User: How does this starting nanobody sit on its target, a nucleotidyltransferase domain-containing protein from a Deltaproteobacteria bacterium?

Target: MRHIISLSSVKAIYLNREELLEELKKACEDALKKFPTIREILLFGSLARGEETGLSDIDLFIVAENLPDNPFERIKPYFDFFADRLKIGIDIIVVNPSEKENFKELLKNSLPLIVRSKEV

Nanobody: QVQLVESGGGLVQAGGSLRLSCAASGRTSGISLMGWFRQAPGKERESVAAIEWRNGSAHYADSVKGRFTISRDNSKNTVYLQMNSLKPEDTAVYYCAALVEYFGPPASYEIYWGQGTQVTVSS

In silico complex, binder last:
């Protein structure tokens, strides 16, 4: 029952982790349609580790091709896409495939949400 | 509103070193990236280095990899750029930048810029 969930948008957006992950996977599927250069999307941070609180952001790691060299210019299209679909705070890291290796400690306990199939 | 204050620029001989600092103040709770850009006379502004504020992971332009190191001190909301093995082509105005995320709906972000600090590398 979602009683009193109208008290705070932070508190009331999702009932549980499973509901949030279902919505996130749907958003990732749609992201692959809109952004053909995405190769992977991983969840990291507290939500990936099952340590989330009601104030946790969604921490997304996006591996994509053909990115601007300027990391400050990579984020806008993906941030806008996920922010429109998810109703809580979002932290997004966007890297090309060769840069992913530099983040292996961050991604140690990550949860792969989607991986684009190799073209044959 | 975020204010960025750079320091550490100056004149240095080729092969020398400089350390730039940038302190962020104001509404800093949403900082997700900080970094450095540079603009030489007659050229477009280009990224130099950036650091993910959440975990300290760094990005570098190819032209500076192995020579420049970006780092942070979260307790001071300060980012640093250690510039070693400087070359005349590193001569530019260096700008600090911060990407700040805001809770929605919809969530949004803004990029804030410092005033710039001159770095001049003589041959």
């Amino acid at each position: 029952m979602r009683h009193i969930i109208s008290l705070s948008s932070v508190k009331a957006i999702y009932l549980n982790r499973e509901e949030l992950l279902e919505e996130l996977k749907k958003a990732c599927e749609d992201a692959l349609k809109k952004f053909p250069t995405i190769r992977e999307i991983l969840l990291f941070g507290s939500l990936a580790r099952g340590e989330e609180t009601g104030l946790s952001d969604i921490d997304l790691f996006i591996v994509a091709e053909n990115l601007p060299d300027n990391p400050f210019e990579r984020i806008k299209p993906y941030f806008d896409f996920f922010a429109d679909r998810l109703k809580i705070g979002i932290d997004i890291i966007v890297v090309n495939p060769s840069e992913k290796e530099n983040f292996k400690e961050l991604l140690k306990n990550s949860l792969p949400l989607i991986v684009r199939s190799k073209e044959v | 509103q975020v204010q960025l204050v750079e320091s550490g620029g100056g004149l240095v001989q080729a092969g020398g070193s400089l350390r730039l600092s940038c302190a962020a103040s104001g509404r800093t709770s949403g900082i997700s990236l900080m970094g450095w850009f540079r603009q030489a006379p007659g050229k477009e502004r280009e990224s130099v280095a950036a650091i993910e504020w959440r975990n300290g992971s760094a990005h570098y332009a190819d032209s500076v990899k192995g020579r420049f190191t970006i780092s942070r001190d979260n307790s001071k909301n300060t980012v640093y750029l250690q510039m070693n093995s400087l070359k005349p082509e590193d001569t530019a105005v260096y700008y600090c930048a911060a990407l700040v995320e805001y809770f929605g709906p919809p969530a949004s972000y803004e990029i804030y810029w410092g005033q710039g600090t001159q770095v001049t590398v003589s041959s």

Expert: Numbering each chain sequentially, its Leu33, Phe37, Ala97, Leu99 and Ile111 surround the target's helical Phe72. CDR3 covers target Phe79, while CDR2 meets target Phe103 and forms salt bridges from Arg54 to target Asp59 and Asp91. All structures and binding effects here are predictions from modelled interfaces, not measurements.

User: What about A97V+F103Y in CDR3? Ala97 contacts target Phe72, and nanobody Phe103 meets target Val10 and Gly89.

Expert: The design scores far below the start, with no reliable placement. Both side chains grow, so either might crowd the interface.

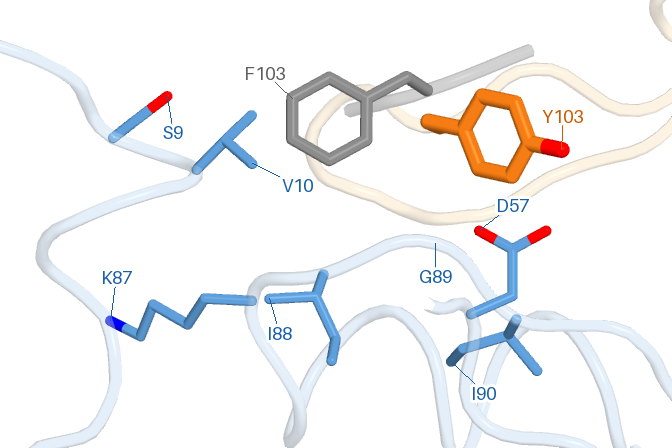
F103Y overlaid on the parent pose near target Val10 and Gly89, with the old side chain gray, the new orange and the target blue. In every panel, a dashed line is a polar contact in that particular model; the description keeps to bonds found in a majority of the models.

User: And W53P+E101L? Trp53 in CDR2 has no stable contact; Glu101 in CDR3 touches target Phe79, near the like-charged Asp91.

Expert: It ranks lower. Leu101 contacts both without charge repulsion. Pro53 makes no lasting contact but may reshape CDR2, where Arg54 replaces Asn55 against target Leu106.

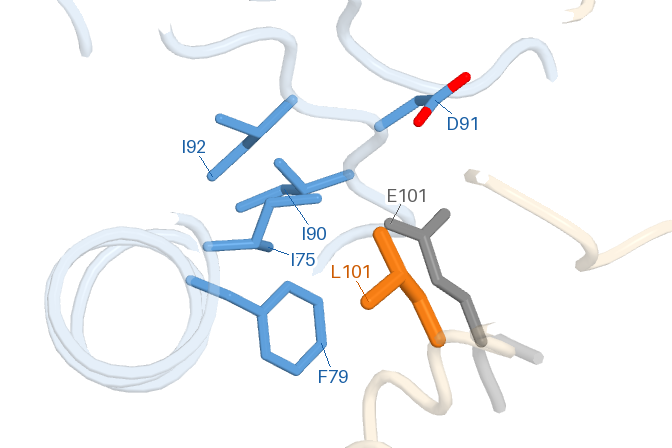
E101L beside target Phe79 and Asp91.

User: E52G+S108P? Glu52 in CDR2 lies against target Ile93 and Phe103; Ser108 in CDR3 grazes target Phe79.

Expert: Predicted affinity falls sharply, and the pose becomes uncertain. Glycine may loosen one loop, or proline distort the other.

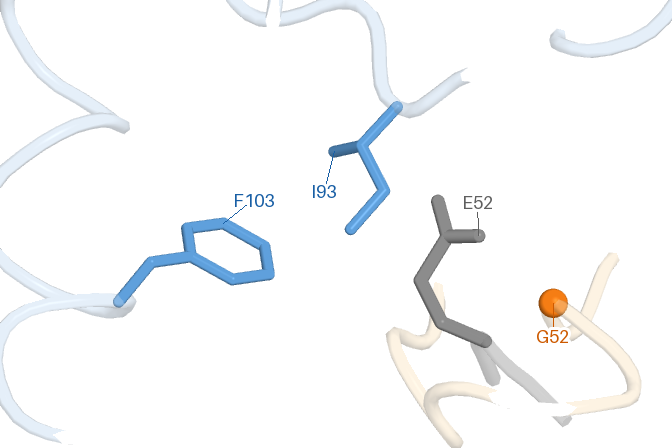
E52G near target Ile93 and Phe103.

User: G35R+N55Y? Gly35 in CDR1 skims target Phe72, and Asn55 touches target Leu106.

Expert: It underperforms badly in silico, without a dependable pose. Arginine may not fit beside Phe72, though the tyrosine could also be responsible.

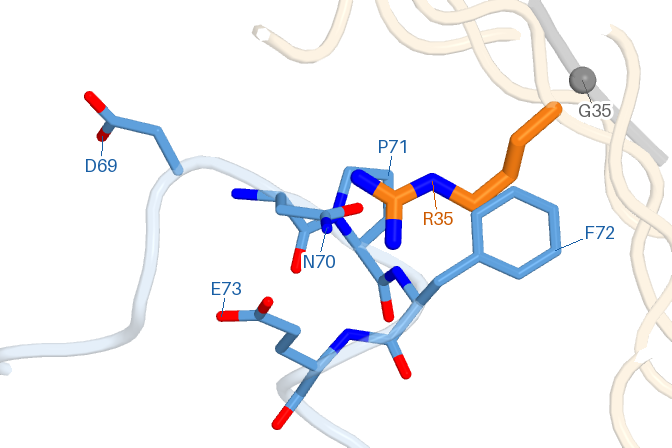
G35R overlaid on the parent pose near target Pro71 and Phe72.

User: E101L+P105I? Glu101 again sits by target Phe79 and Asp91, while Pro105 in CDR3 has no regular partner.

Expert: This is predicted to boost binding and becomes the parent sequence. Leu101 contacts both target residues, and Ile105 reaches target Val10. Charge relief and added hydrophobic contact may both help. Since E101L also appeared with W53P, the accompanying substitution evidently matters.

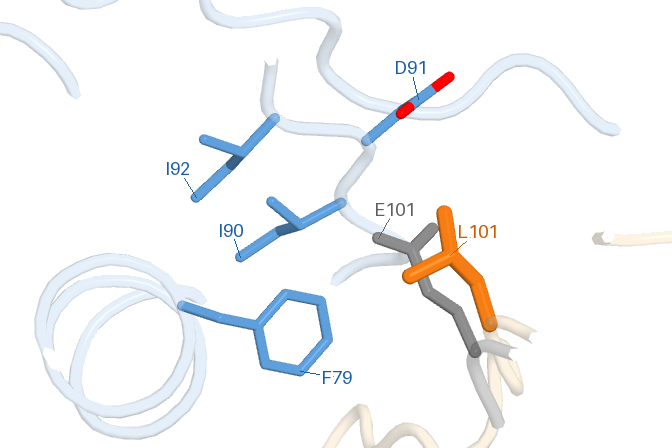
E101L near target Phe79, Ile90 and Asp91.

User: L99I+I105T? Leu99 spans target Phe72 and Ile75, and Ile105 meets target Val10.

Expert: It scores far below the parent sequence. Ile99 keeps only Phe72, Thr105 loses Val10, and nanobody Ala50 leaves target Pro71. Thinner hydrophobic packing is the likely cost.

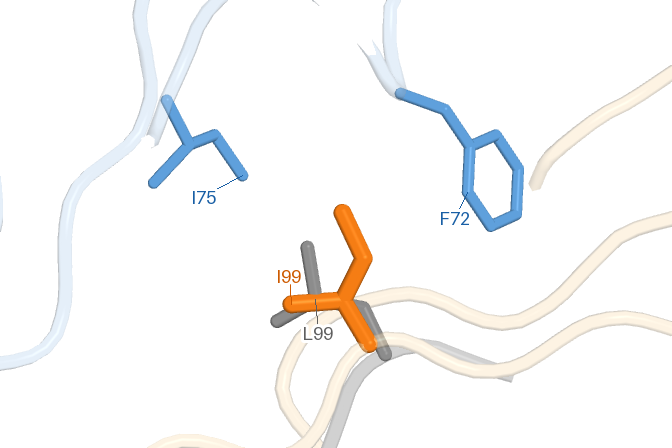
L99I beside target Phe72 and Ile75.

User: A98R+S108I? These CDR3 residues only brush target Phe72 and Phe79, respectively.

Expert: Predicted affinity falls. Both contacts stay marginal, and nanobody Tyr109 gains a hydrogen bond to the target's Phe72 backbone. The contacts don't explain the decline.

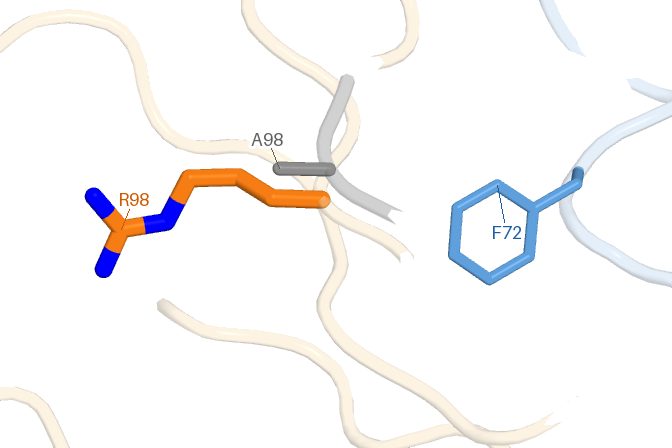
A98R near target Phe72.

User: R54N+S57H in CDR2? Besides its salt bridges, Arg54 touches target Phe44; Ser57 meets target Phe103.

Expert: The design ranks far lower and has no trustworthy pose. Neutral asparagine cannot replace the salt bridges, a plausible cause, although histidine might also crowd its site.

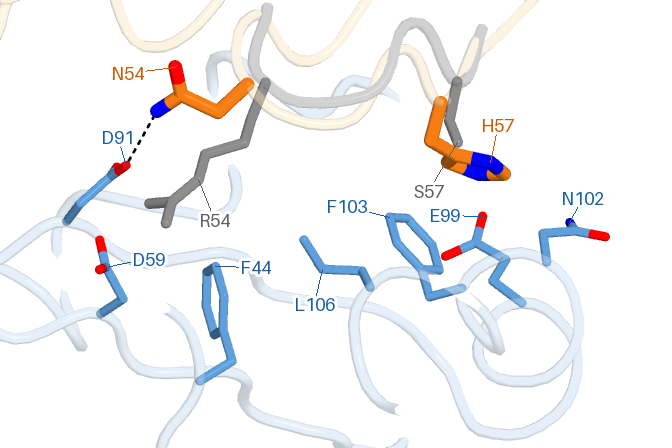
R54N+S57H among target Phe44, Asp59, Asp91 and Phe103.

User: P106M+Y109G in CDR3? Pro106 grazes target Ala83, while Tyr109 covers target Ile75, Lys76 and Phe79.

Expert: This is predicted to diminish binding greatly, leaving the placement unresolved. Glycine removes the side chain covering that helix, and both substitutions may make the loop floppier.

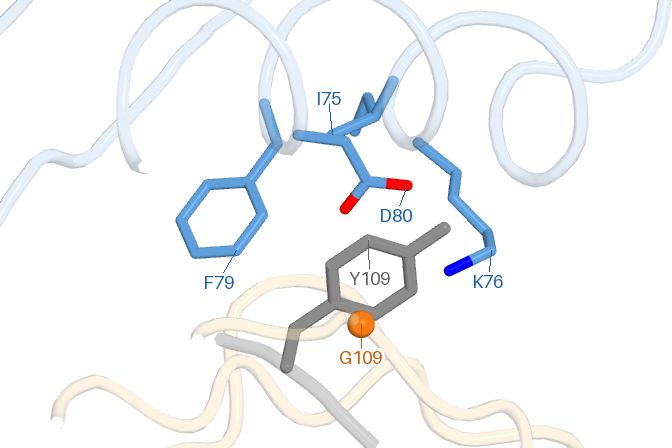
Y109G near target Ile75, Lys76 and Phe79.

User: G104L+I111T in CDR3? Gly104 lightly touches target Val10, and Ile111 rests on target Phe72.

Expert: It underperforms in silico. Leu104 finds no consistent partner, while Thr111 still meets Phe72. Threonine may suit that ring less well, or the loop may need glycine's flexibility.

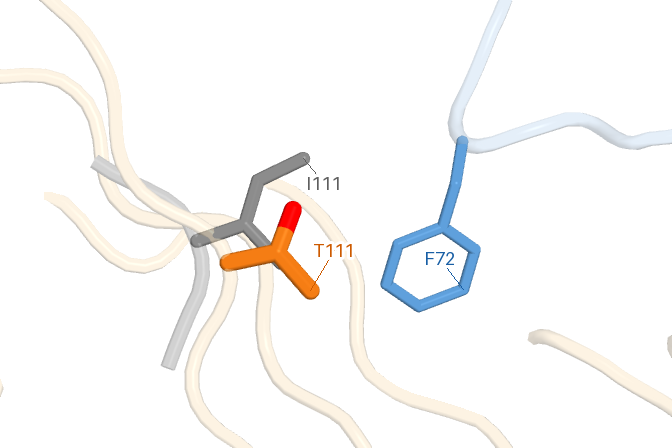
I111T beside target Phe72.

User: N55A+Y109R? Asn55 now contacts target Phe103, and Tyr109 lies along target Ile75, Lys76 and Phe79.

Expert: It scores below the parent sequence. Ala55 keeps its contact. Arg109 retains Lys76 and Phe79 and forms a salt bridge with target Asp80, but repulsion from Lys76 may outweigh that gain.

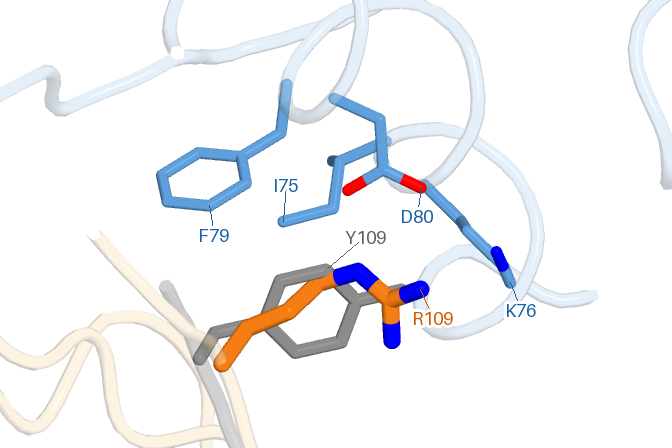
Y109R near target Lys76, Phe79 and Asp80.

User: L101E+I111A? Leu101 touches target Phe79 and Asp91, and Ile111 touches target Phe72.

Expert: Predicted affinity falls steeply, with no clear pose. Glutamate restores a negative charge near Asp91, but the start accommodated that, so trimming the contact with Phe72 probably contributes.

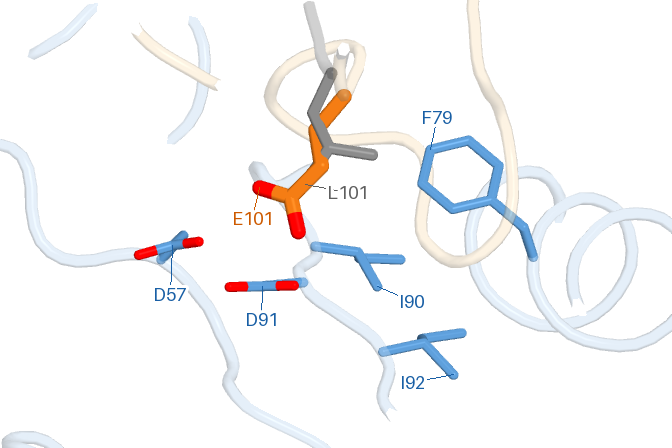
L101E overlaid on the parent pose near target Phe79 and Asp91.

User: L99W+A107Y? Leu99 contacts target Phe72 and Ile75; Ala107 in CDR3 sits against target Phe79.

Expert: It ranks much lower, and no convincing complex emerges. One or both large rings probably overfill sites that are already packed.

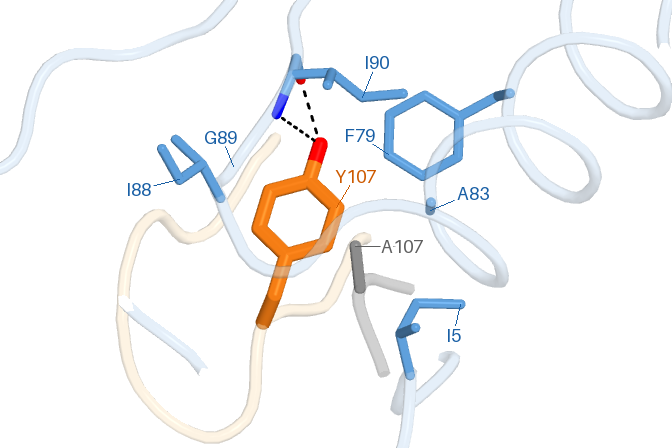
A107Y near target Phe79 and Ala83.

User: G35L+F103R? Gly35 skims target Phe72, and nanobody Phe103 now meets target Asp57 and Gly89.

Expert: It scores far below the parent sequence, with an uncertain pose. Both designs that enlarge Gly35 fare this way, suggesting little room there, though neither isolates that substitution.

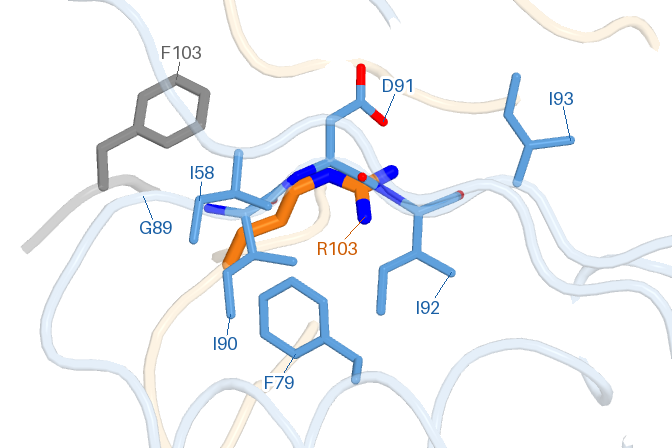
F103R overlaid on the parent pose near target Gly89, Ile90 and Asp91.

User: F103P+Y109V? Nanobody Phe103 touches target Asp57 and Gly89, while Tyr109 covers target Ile75, Lys76 and Phe79.

Expert: It outperforms the parent sequence in silico and replaces it. Pro103 only brushes Gly89, Val109 keeps Lys76 and Phe79, and Leu101 leaves target Asp91. Nanobody Ser57 gains a hydrogen bond to the target's Asn102 backbone. Proline may steady CDR3, while valine preserves helix contact without arginine's charge, but their shares are unknown.

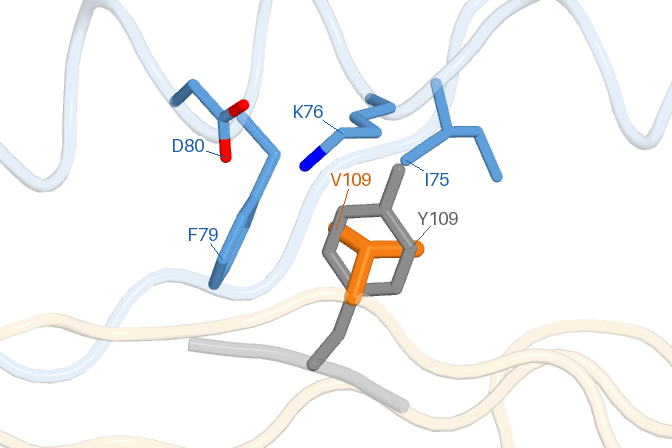
Y109V beside target Lys76 and Phe79.

User: A50I+E52N in CDR2? Ala50 contacts target Pro71 and Phe72, and Glu52 meets target Phe103.

Expert: Predicted affinity rises, and both substitutions are kept. Their partners are unchanged, but nanobody His59 gains a hydrogen bond to the target's Asp69 backbone as Ser57 loses its bond. Isoleucine may fill the space more snugly, and neutral asparagine may suit the neighboring aromatic ring better than glutamate.

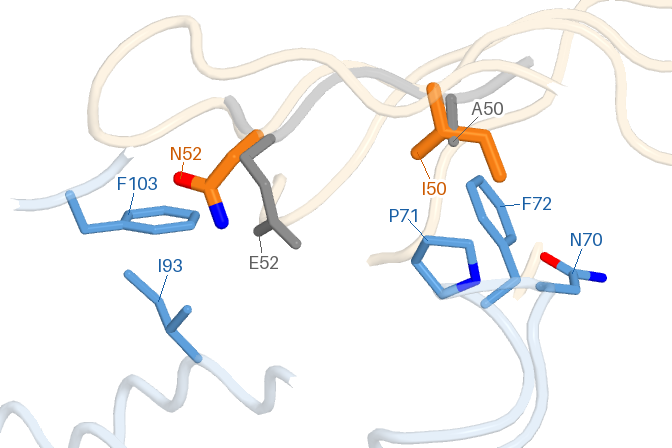
A50I+E52N near target Pro71, Phe72 and Phe103.

User: Which design is best overall?

Expert: That one, carrying A50I+E52N+E101L+F103P+P105I+Y109V. It scores far above the start, with a confidently modelled interface.

Sequence: QVQLVESGGGLVQAGGSLRLSCAASGRTSGISLMGWFRQAPGKERESVAIINWRNGSAHYADSVKGRFTISRDNSKNTVYLQMNSLKPEDTAVYYCAALVLYPGIPASVEIYWGQGTQVTVSS

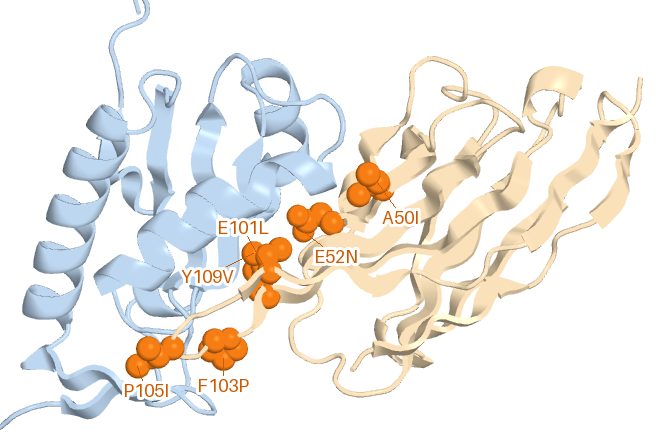
The final complex, with the target pale blue, the nanobody pale orange and the substituted side chains as orange spheres.

User: What does this target want from a binder?

Expert: The predictions favor hydrophobic side chains around target Pro71 and Phe72, supplied by nanobody Leu33, Phe37, Ile50, Ala97, Leu99 and Ile111. Target Phe79 suits modest nonpolar residues: the nanobody's Leu101, Ala107 and Val109. In CDR2, the favored design has small neutral residues at 52, 55 and 57 against target Phe103, His59 bonding to the target backbone, and positive Arg54 facing target Asp59 and Asp91.

Because substitutions come in pairs, the cautions are inferences. The predictions disfavor bulk at nanobody positions 35, 99 and 107, shrinking Ile111, stripping the side chain from 109, and placing like charges beside target Lys76 or Asp91.